Student: The target is a DUF3168 domain-containing protein: MATKSPQQQIYDAVFSASLNLGFDTYDYLPADSADYPFVFVGEQMNSDRRTKRFLYGEVHQTVHVYAIQRNGEQPQGTNRAAFMGMIDELKVEMRKIKRTDNFKIIEQGINDQILLDTSTSTALLHGVVEVHFLFH

The starting binder is this nanobody, numbered sequentially: EVQLVESGGGVVQPGGSLRLSCAASGFTIGSNDMYWYRQAAGIERELIAAILKDGRIHYVDSVKGRFTISRDNSENTMYLQMNSLRAEDTGLYYCATKNREGILPGDFYWGQGTLVTVSS

Co-folded model of the target and the binder:
């Protein structure tokens, strides 16, 4: 079989990291009937460079976390501290990615943002985690 | 009571094949995400494959193309067909599922494991 691109190898490693933490994990945004919390391994921004001897590059991987926000109507929902914990666990697990099958991986930084979505009938916490990987 | 019992491990030469089974009781495998993990001596357990309740299948790179996860909902049993085995595949193989009553996503039920040894 043809060798997967470095970008696909990194995508799959991030997907595995989320599964390993026990999240319901998707490579597409699931329907409203999906159980919460869940992780959507989202968009990539990619670049690569070739020298005479090496293929190397960068991958910016976005990972989304969704949970029902705890409130009076949803007392079994997720509070902010627990949600931050979920994001922190993901960050820790993604930092463990040091190698894919064909590439060495260096994590260069992770940014996260928590958004509140009250535009629907169910209030959601939405985490956006952006991780910067180098591969070579 | 949730129970997972692995079987099918053994000693095999490099390049050989084994088929592992995970018999489940106390829950329905077709309604739950199911996982195979392995643990080599002195190393943390590592995820190697998953079959999700919606039918999606995931493999880590090191086993993709060599291992096949499947399930038989009528027998409530998950399988791992392992082909082209290598020395680094040696380890204790566990099946797992999420504890849906647990507070944290990472709360799993585990089987006892079945030993796979790949050596000449």
């Amino acid at each position: 079989m043809a060798t997967k691109s470095p970008q696909q190898q990194i995508y799959d490693a991030v997907f595995s990291a989320s599964l390993n933490l026990g999240f319901d994990t998707y490579d597409y945004l699931p329907a409203d009937s999906a159980d919460y919390p869940f992780v959507f391994v989202g968009e990539q921004m990619n670049s690569d460079r070739r020298t005479k001897r090496f293929l190397y590059g960068e991958v910016h991987q976005t990972v989304h976390v969704y949970a029902i926000q705890r409130n009076g109507e949803q007392p079994q929902g997720t509070n902010r501290a627990a949600f931050m914990g979920m994001i922190d666990e993901l960050k820790v697990e993604m930092r463990k990615i040091k190698r894919t099958d064909n590439f060495k991986i260096i994590e260069q930084g992770i940014n996260d943002q928590i958004l509140l979505d009250t535009s629907t009938s169910t209030a959601l916490l939405h985490g956006v985690v952006e991780v910067h990987f180098l591969f070579h | 009571e949730v129970q997972l019992v692995e079987s099918g491990g053994g000693v095999v030469q490099p390049g050989g094949s084994l088929r592992l089974s995970c018999a489940a009781s106390g829950f329905t495998i077709g309604s739950n995400d199911m996982y195979w993990y392995r643990q080599a001596a002195g190393i943390e357990r590592e995820l190697i494959a998953a079959i999700l309740k919606d039918g999606r299948i995931h493999y880590v790179d090191s086993v993709k193309g060599r291992f096949t996860i499947s399930r038989d909902n009528s027998e409530n049993t998950m399988y791992l067909q392992m082909n082209s085995l290598r020395a680094e595949d040696t380890g204790l193989y566990y099946c797992a599922t999420k504890n849906r009553e647990g507070i944290l996503p990472g709360d799993f039920y585990w089987g006892q494991g079945t030993l796979v040894t790949v050596s000449s």

All structures and binding effects here are predicted, not measured.

Would His58Asn/Pro105Phe hurt the binder's grip on the target?

Tutor: Yes, predicted binding is far weaker. The binder's His58, in CDR2, lies against the target's helical Asp12, Phe15, Ser16 and Leu19, while Pro105, in CDR3, touches target Gly22 and Phe23. The variant cannot be placed reliably, so neither replacement can be singled out.

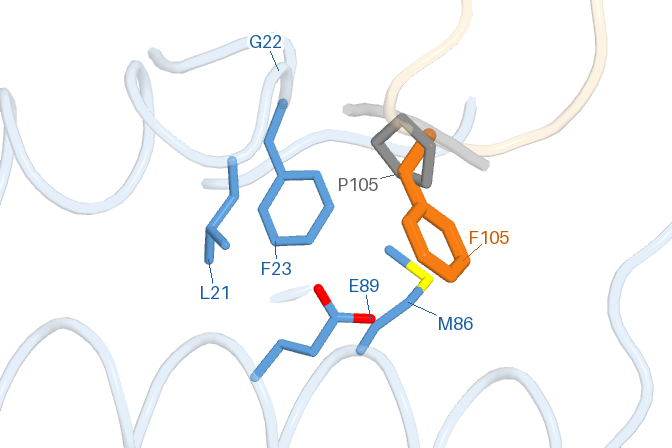
Pro105Phe near target Gly22 and Phe23, with the old side chain gray, the new one orange and target residues blue. In every panel, a dashed line is a polar contact in that particular model; the discussion ignores those that don't recur across predictions.

Student: What's Lys53Arg/Lys98Arg/Asp107Asn likely to do to binding?

Tutor: Likely diminish it. Arg53 keeps the salt bridges to target Asp24 and Asp35, but Arg98 loses lysine's bridge to Asp24, and binder Gly106 loses its backbone hydrogen bond to target Leu21. Position 107 has no stable contact either way. Conserving charge need not conserve geometry.

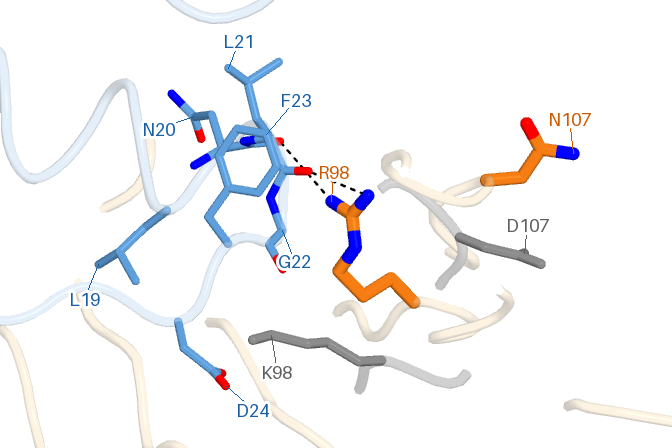
Lys98Arg/Asp107Asn beside the target stretch from Leu19 to Asp24.

Student: Assuming Asp33Asn/Phe108Ser were built, would it beat the starting binder?

Tutor: Yes, by prediction, and it becomes the current lead. In CDR1, Asp33 sits near the target's equally negative Asp24; neutral Asn33 hydrogen-bonds to it instead. Ser108 gives up phenylalanine's contact with target Gly22, and the binder shifts, its Lys98 and Arg100 losing their bridges to Asp24. Relieved repulsion plausibly helps, though neither replacement is isolated.

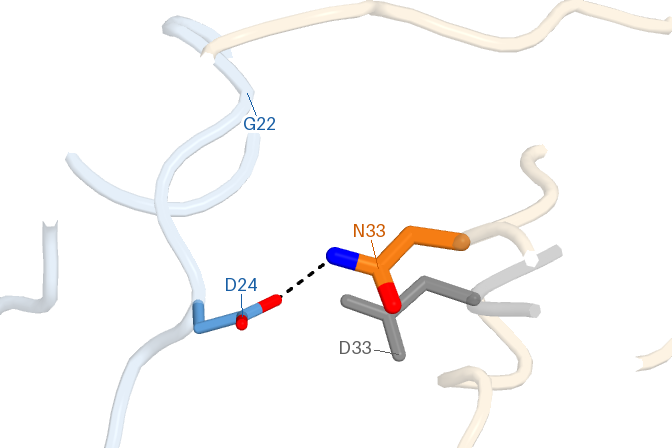
Asp33Asn near target Gly22 and Asp24.

Student: How would you describe the impact of Ser108Thr?

Tutor: Positive, as modelled, so it carries forward. Neither side chain steadily touches the target. Elsewhere, binder Lys64 gains a salt bridge to target Asp12, and binder Ile103 settles against target Pro37 and Met86, suggesting an indirect effect through CDR3's shape.

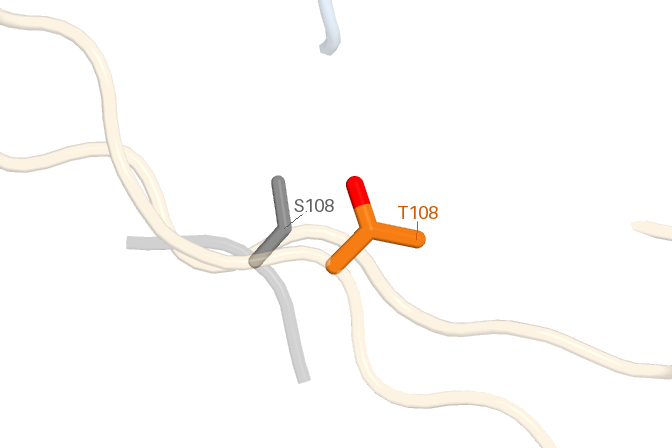
Ser108Thr, with no target residue close enough to draw.

Student: Does Asp54Ile/Lys98Val/Ile103Met bind less or more avidly than the current lead?

Tutor: Far less avidly, in the prediction. Val98 loses lysine's packing and backbone hydrogen bond with target Asn20. Met103 still occupies the hydrophobic patch around target Pro37, Ala82 and Met86, and position 54 only grazes the target. Valine's short reach may matter, but the three effects are entangled.

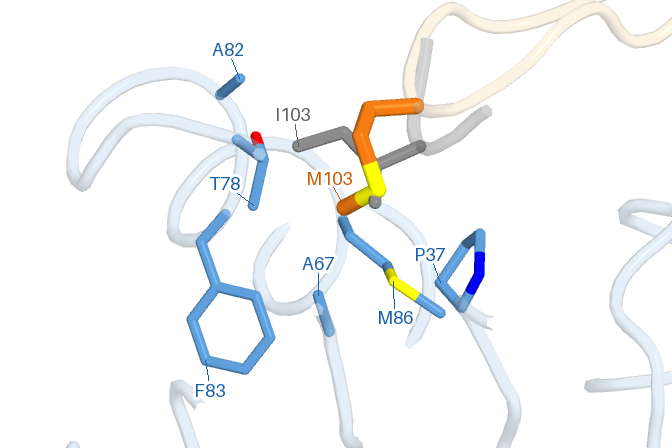
Ile103Met among target Pro37, Ala82, Phe83 and Met86.

Student: Real talk, is Tyr35Asn bad news for binding?

Tutor: Yes, predicted binding suffers badly. The ring of Tyr35, in CDR1, rests on target Leu19, which the smaller asparagine hardly reaches here. Binder Ile103 also loses target Pro37 and Thr78. In this setting, the lost packing apparently goes uncompensated.

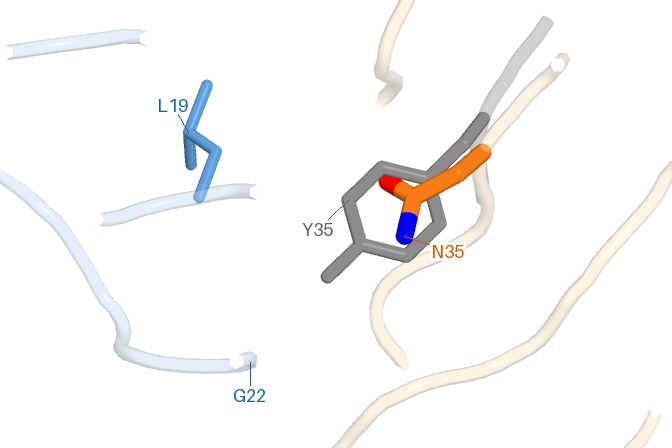
Tyr35Asn near target Leu19 and Gly22.

Student: Would Arg56Tyr/Lys98Ile hurt the binder's grip?

Tutor: No, binding is expected to hold steady, and the current lead stays. In CDR2, Tyr56 trades arginine's hydrogen bond to the target's Thr25 backbone for bonds to Asp27, and adds Phe15 to its aromatic partners Tyr26 and Tyr28. Ile98 lies along target Asn20, Leu21 and Gly22 without lysine's hydrogen bond. Gains and losses seem to cancel.

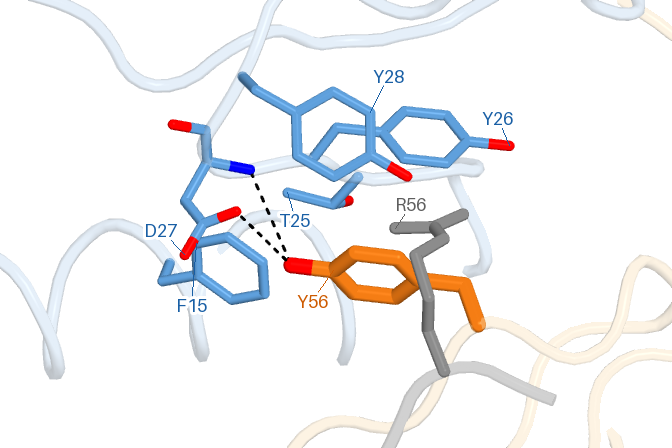
Arg56Tyr beside target Phe15, Tyr26, Asp27 and Tyr28.

Student: What's Tyr35Gln likely to do?

Tutor: Diminish binding, the prediction says. Gln35 has no lasting target contact, so the ring's packing against target Leu19 disappears with nothing in its place. Binder Lys53 regains a bridge to target Asp24, evidently too little compensation.

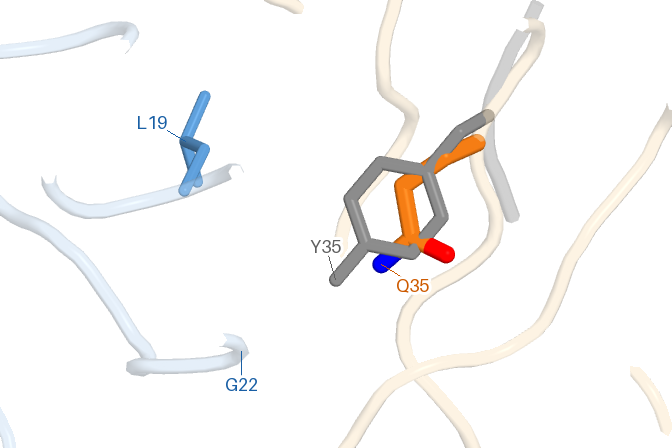
Tyr35Gln near target Leu19 and Gly22.

Student: If Arg56Tyr/Asn99Asp were built, would it beat the current lead?

Tutor: Probably not; it is predicted to fall far short. Tyr56 again meets the target's aromatic rings, and position 99 stays out of contact. Binder Leu52 and Ile103 lose target Leu19 and Ala82, respectively, which hardly explains so large a drop. The added negative charge may be unwelcome near this acidic surface.

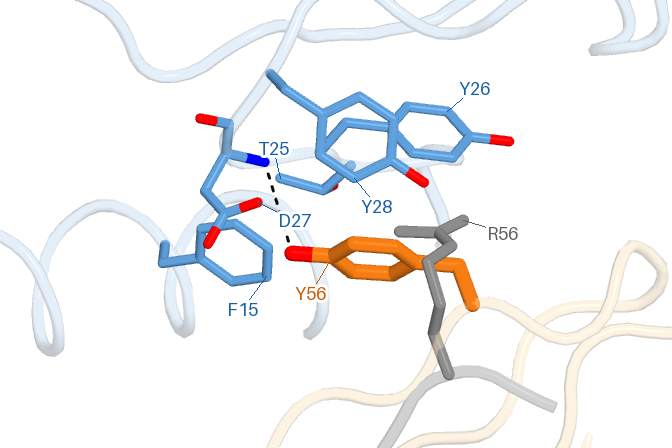
Arg56Tyr with target Phe15 and the loop from Thr25 to Tyr28.

Student: How would you describe the impact of Asn33Asp/Ile103Pro/Thr108Phe?

Tutor: Strongly negative, as computed. Asp33 again faces the like charge of target Asp24, Phe108 returns to target Gly22, and the binder shifts. Pro103 keeps target Pro37 but loses Thr78, Ala82 and Met86. Both repulsion and lost hydrophobic packing could contribute.

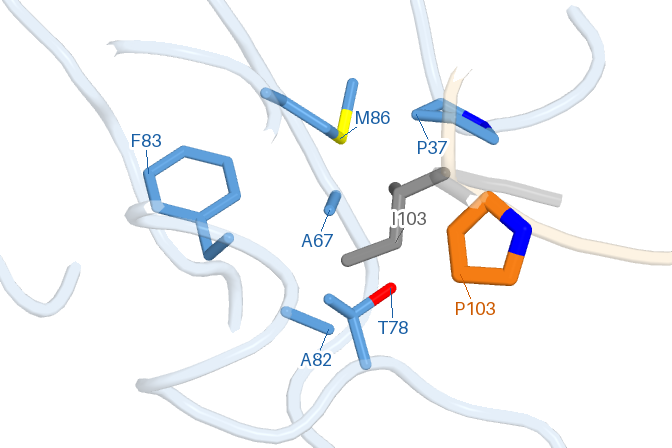
Ile103Pro near target Pro37, Thr78, Ala82 and Met86.

Student: Does Tyr35Asn/Arg56Tyr/Lys98Ile bind less or more avidly than the current lead?

Tutor: More avidly, by prediction, and all three replacements carry forward. Asn35 now hydrogen-bonds to the backbone of target Leu19, in place of tyrosine's packing. Tyr56 engages the target's aromatic rings and Asp27, while Ile98 covers target Asn20 through Gly22. That pair is neutral by itself, so Asn35 helps in its company despite being harmful alone. Perhaps the pair lets the short amide come within bonding distance.

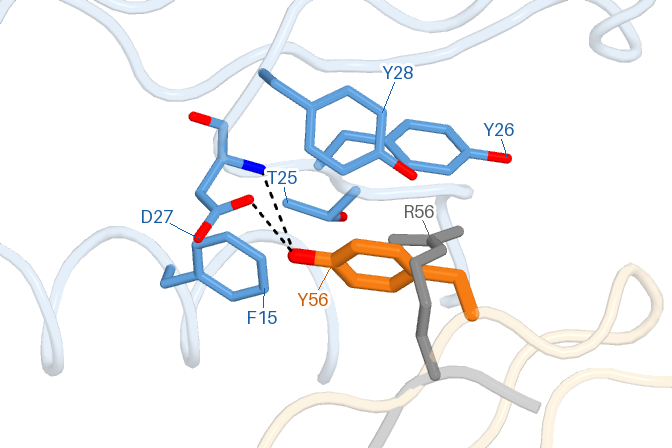
Arg56Tyr against target Phe15, Tyr26, Asp27 and Tyr28.

Student: Real talk, is Leu104Ser bad news?

Tutor: No, the predicted news is neutral, and the current lead keeps leucine. Neither side chain at this CDR3 position holds on to the target, though binder Ile98 loses contact with target Asn20.

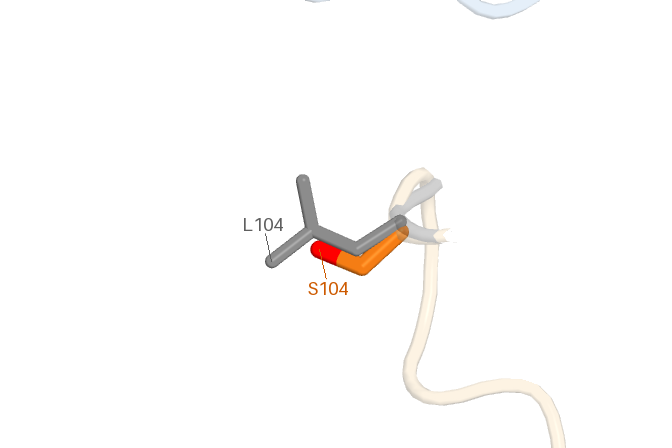
Leu104Ser, with no target residue near enough to show.

Student: Would Ser31Thr hurt the binder's grip?

Tutor: No, modelled binding holds steady. This CDR1 position makes no consistent target contact with or without the extra methyl group. Ser31 stays.

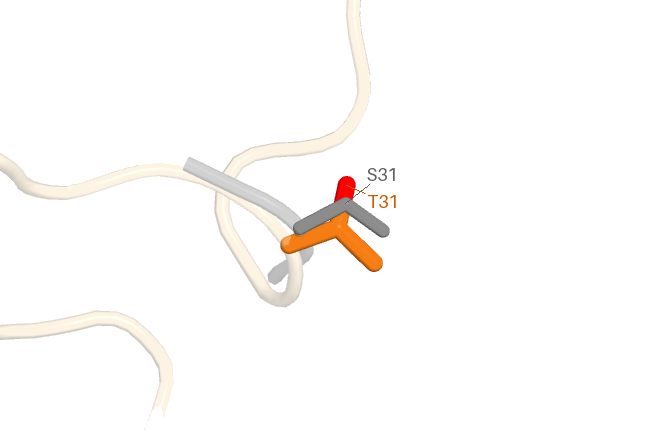
Ser31Thr, with no target residue within drawing range.

Student: What's Ala50Tyr/Leu52Arg/Ile98Asp likely to do?

Tutor: Greatly diminish predicted binding. In the current lead, Ala50 touches target Leu19, Leu52 meets target Asp24 and Tyr26, and Ile98 lines the target's Asn20 to Gly22 loop. No dependable arrangement emerges for the variant, so crowding at 50 and charges at packed sites are only possible causes.

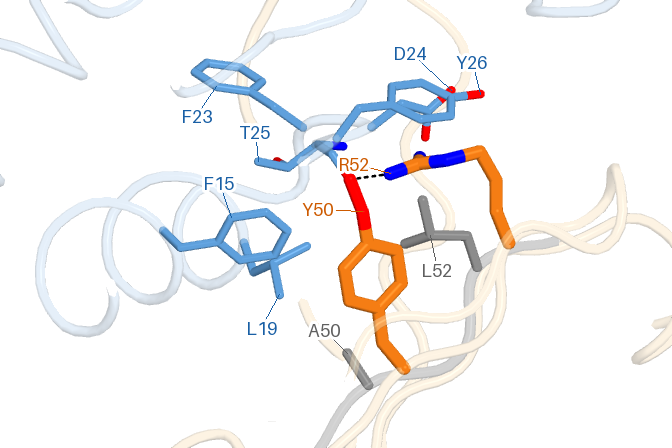
Ala50Tyr/Leu52Arg near target Phe15, Leu19, Asp24 and Tyr26.

Student: Assuming Arg100Thr/Pro105Leu were built, would it beat the current lead?

Tutor: No, it is expected to fall far short. In CDR3, Arg100 hydrogen-bonds to the target's Leu21 backbone, lies over Gly22 and Phe23, and forms a salt bridge with Glu89, which binder Pro105 also touches. The variant sits differently, with Thr100 and Leu105 merely brushing target Asp35 and Tyr36. Threonine lacks arginine's reach and charge, probably part of the cost.

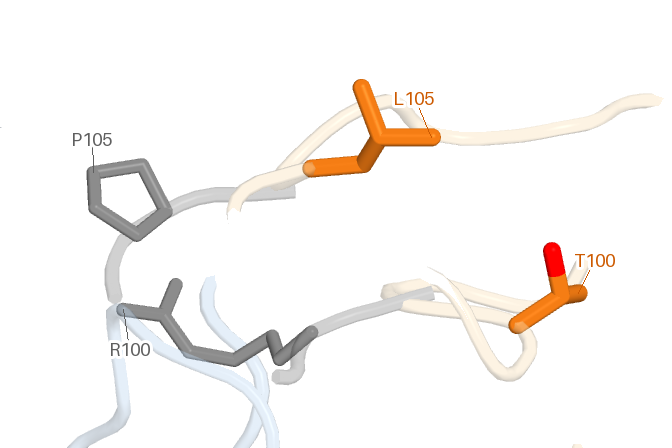
Arg100Thr/Pro105Leu, with the old binder laid onto the new pose and no target residue close enough to draw.

Student: How would you describe the impact of Arg100Leu/Gly102Leu?

Tutor: Very negative, in the prediction. Neither leucine keeps a target contact, so Arg100's network goes, along with Gly102's glancing touch on target Pro37. The binder shifts, and its Asn35 loses the bond to target Leu19. This round also suggests an anchoring role for Arg100, without isolating it.

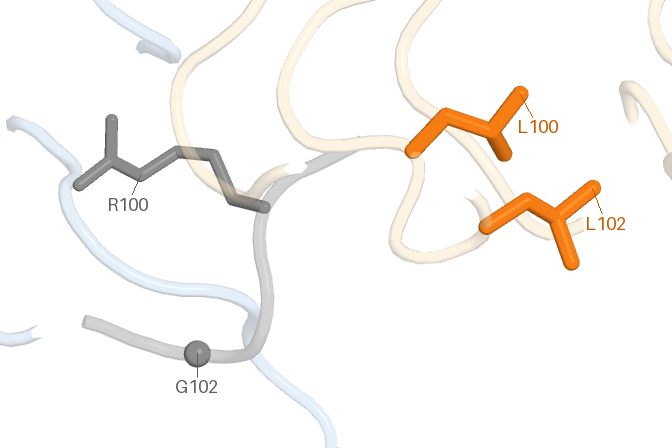
Arg100Leu/Gly102Leu, with the old binder overlaid on the new pose and no target residue near enough to show.

Student: Does Asn33Tyr/Tyr56Arg/Ile98Arg bind less or more avidly than the current lead?

Tutor: Far less avidly, as computed. It replaces the amide bonded to target Asp24, the ring among the target's aromatics and the isoleucine along its Asn20 to Gly22 loop. With no trustworthy placement for the variant, contacts cannot apportion the loss.

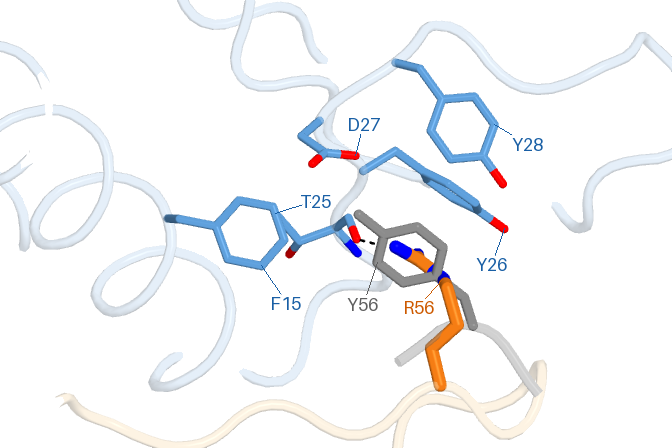
Tyr56Arg near target Phe15, Tyr26, Asp27 and Tyr28.

Student: Which design comes out best overall?

Tutor: The one carrying Asp33Asn/Tyr35Asn/Arg56Tyr/Lys98Ile/Phe108Thr. It is predicted to bind far better than the start, with a confidently modelled interface. Its sequence is: EVQLVESGGGVVQPGGSLRLSCAASGFTIGSNNMNWYRQAAGIERELIAAILKDGYIHYVDSVKGRFTISRDNSENTMYLQMNSLRAEDTGLYYCATINREGILPGDTYWGQGTLVTVSS

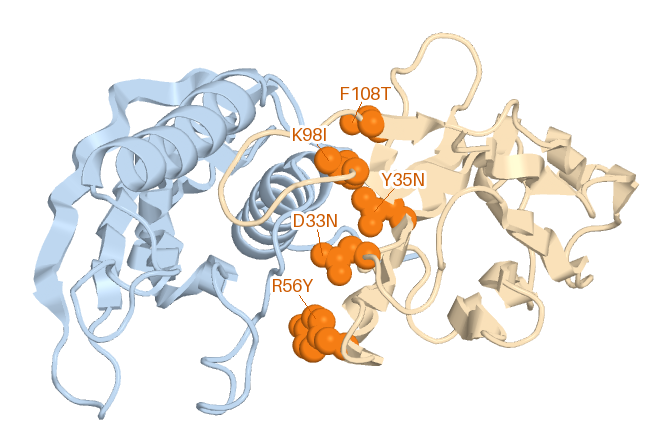
The final complex, with the target pale blue, the binder pale orange and side chains that differ from the start as orange spheres.

Student: What does this target want from a binder?

Tutor: The predictions favor covering the target from Phe15 to Tyr28 with close packing and well-placed hydrogen bonds. On the binder, that means a neutral amide at 33 for target Asp24, and a trio that pays off together: Asn35 for the target's Leu19 backbone, Tyr56 for its aromatic rings and Asp27, and Ile98 for its Asn20 to Gly22 loop.

They also favor long, positive Arg100 reaching target Glu89, hydrophobic Ile103 on the target's Pro37 and Met86 patch, and keeping small Ala50, nonpolar Leu52 and the ring of His58, although that evidence comes from combined replacements. Threonine at 108 seems to help indirectly, while 31 and 104 tolerate the changes tried.

The predictions argue against negative charge facing target Asp24, added bulk or charge at the packed positions, and giving up the ring at 35 unless another contact with target Leu19 takes its place.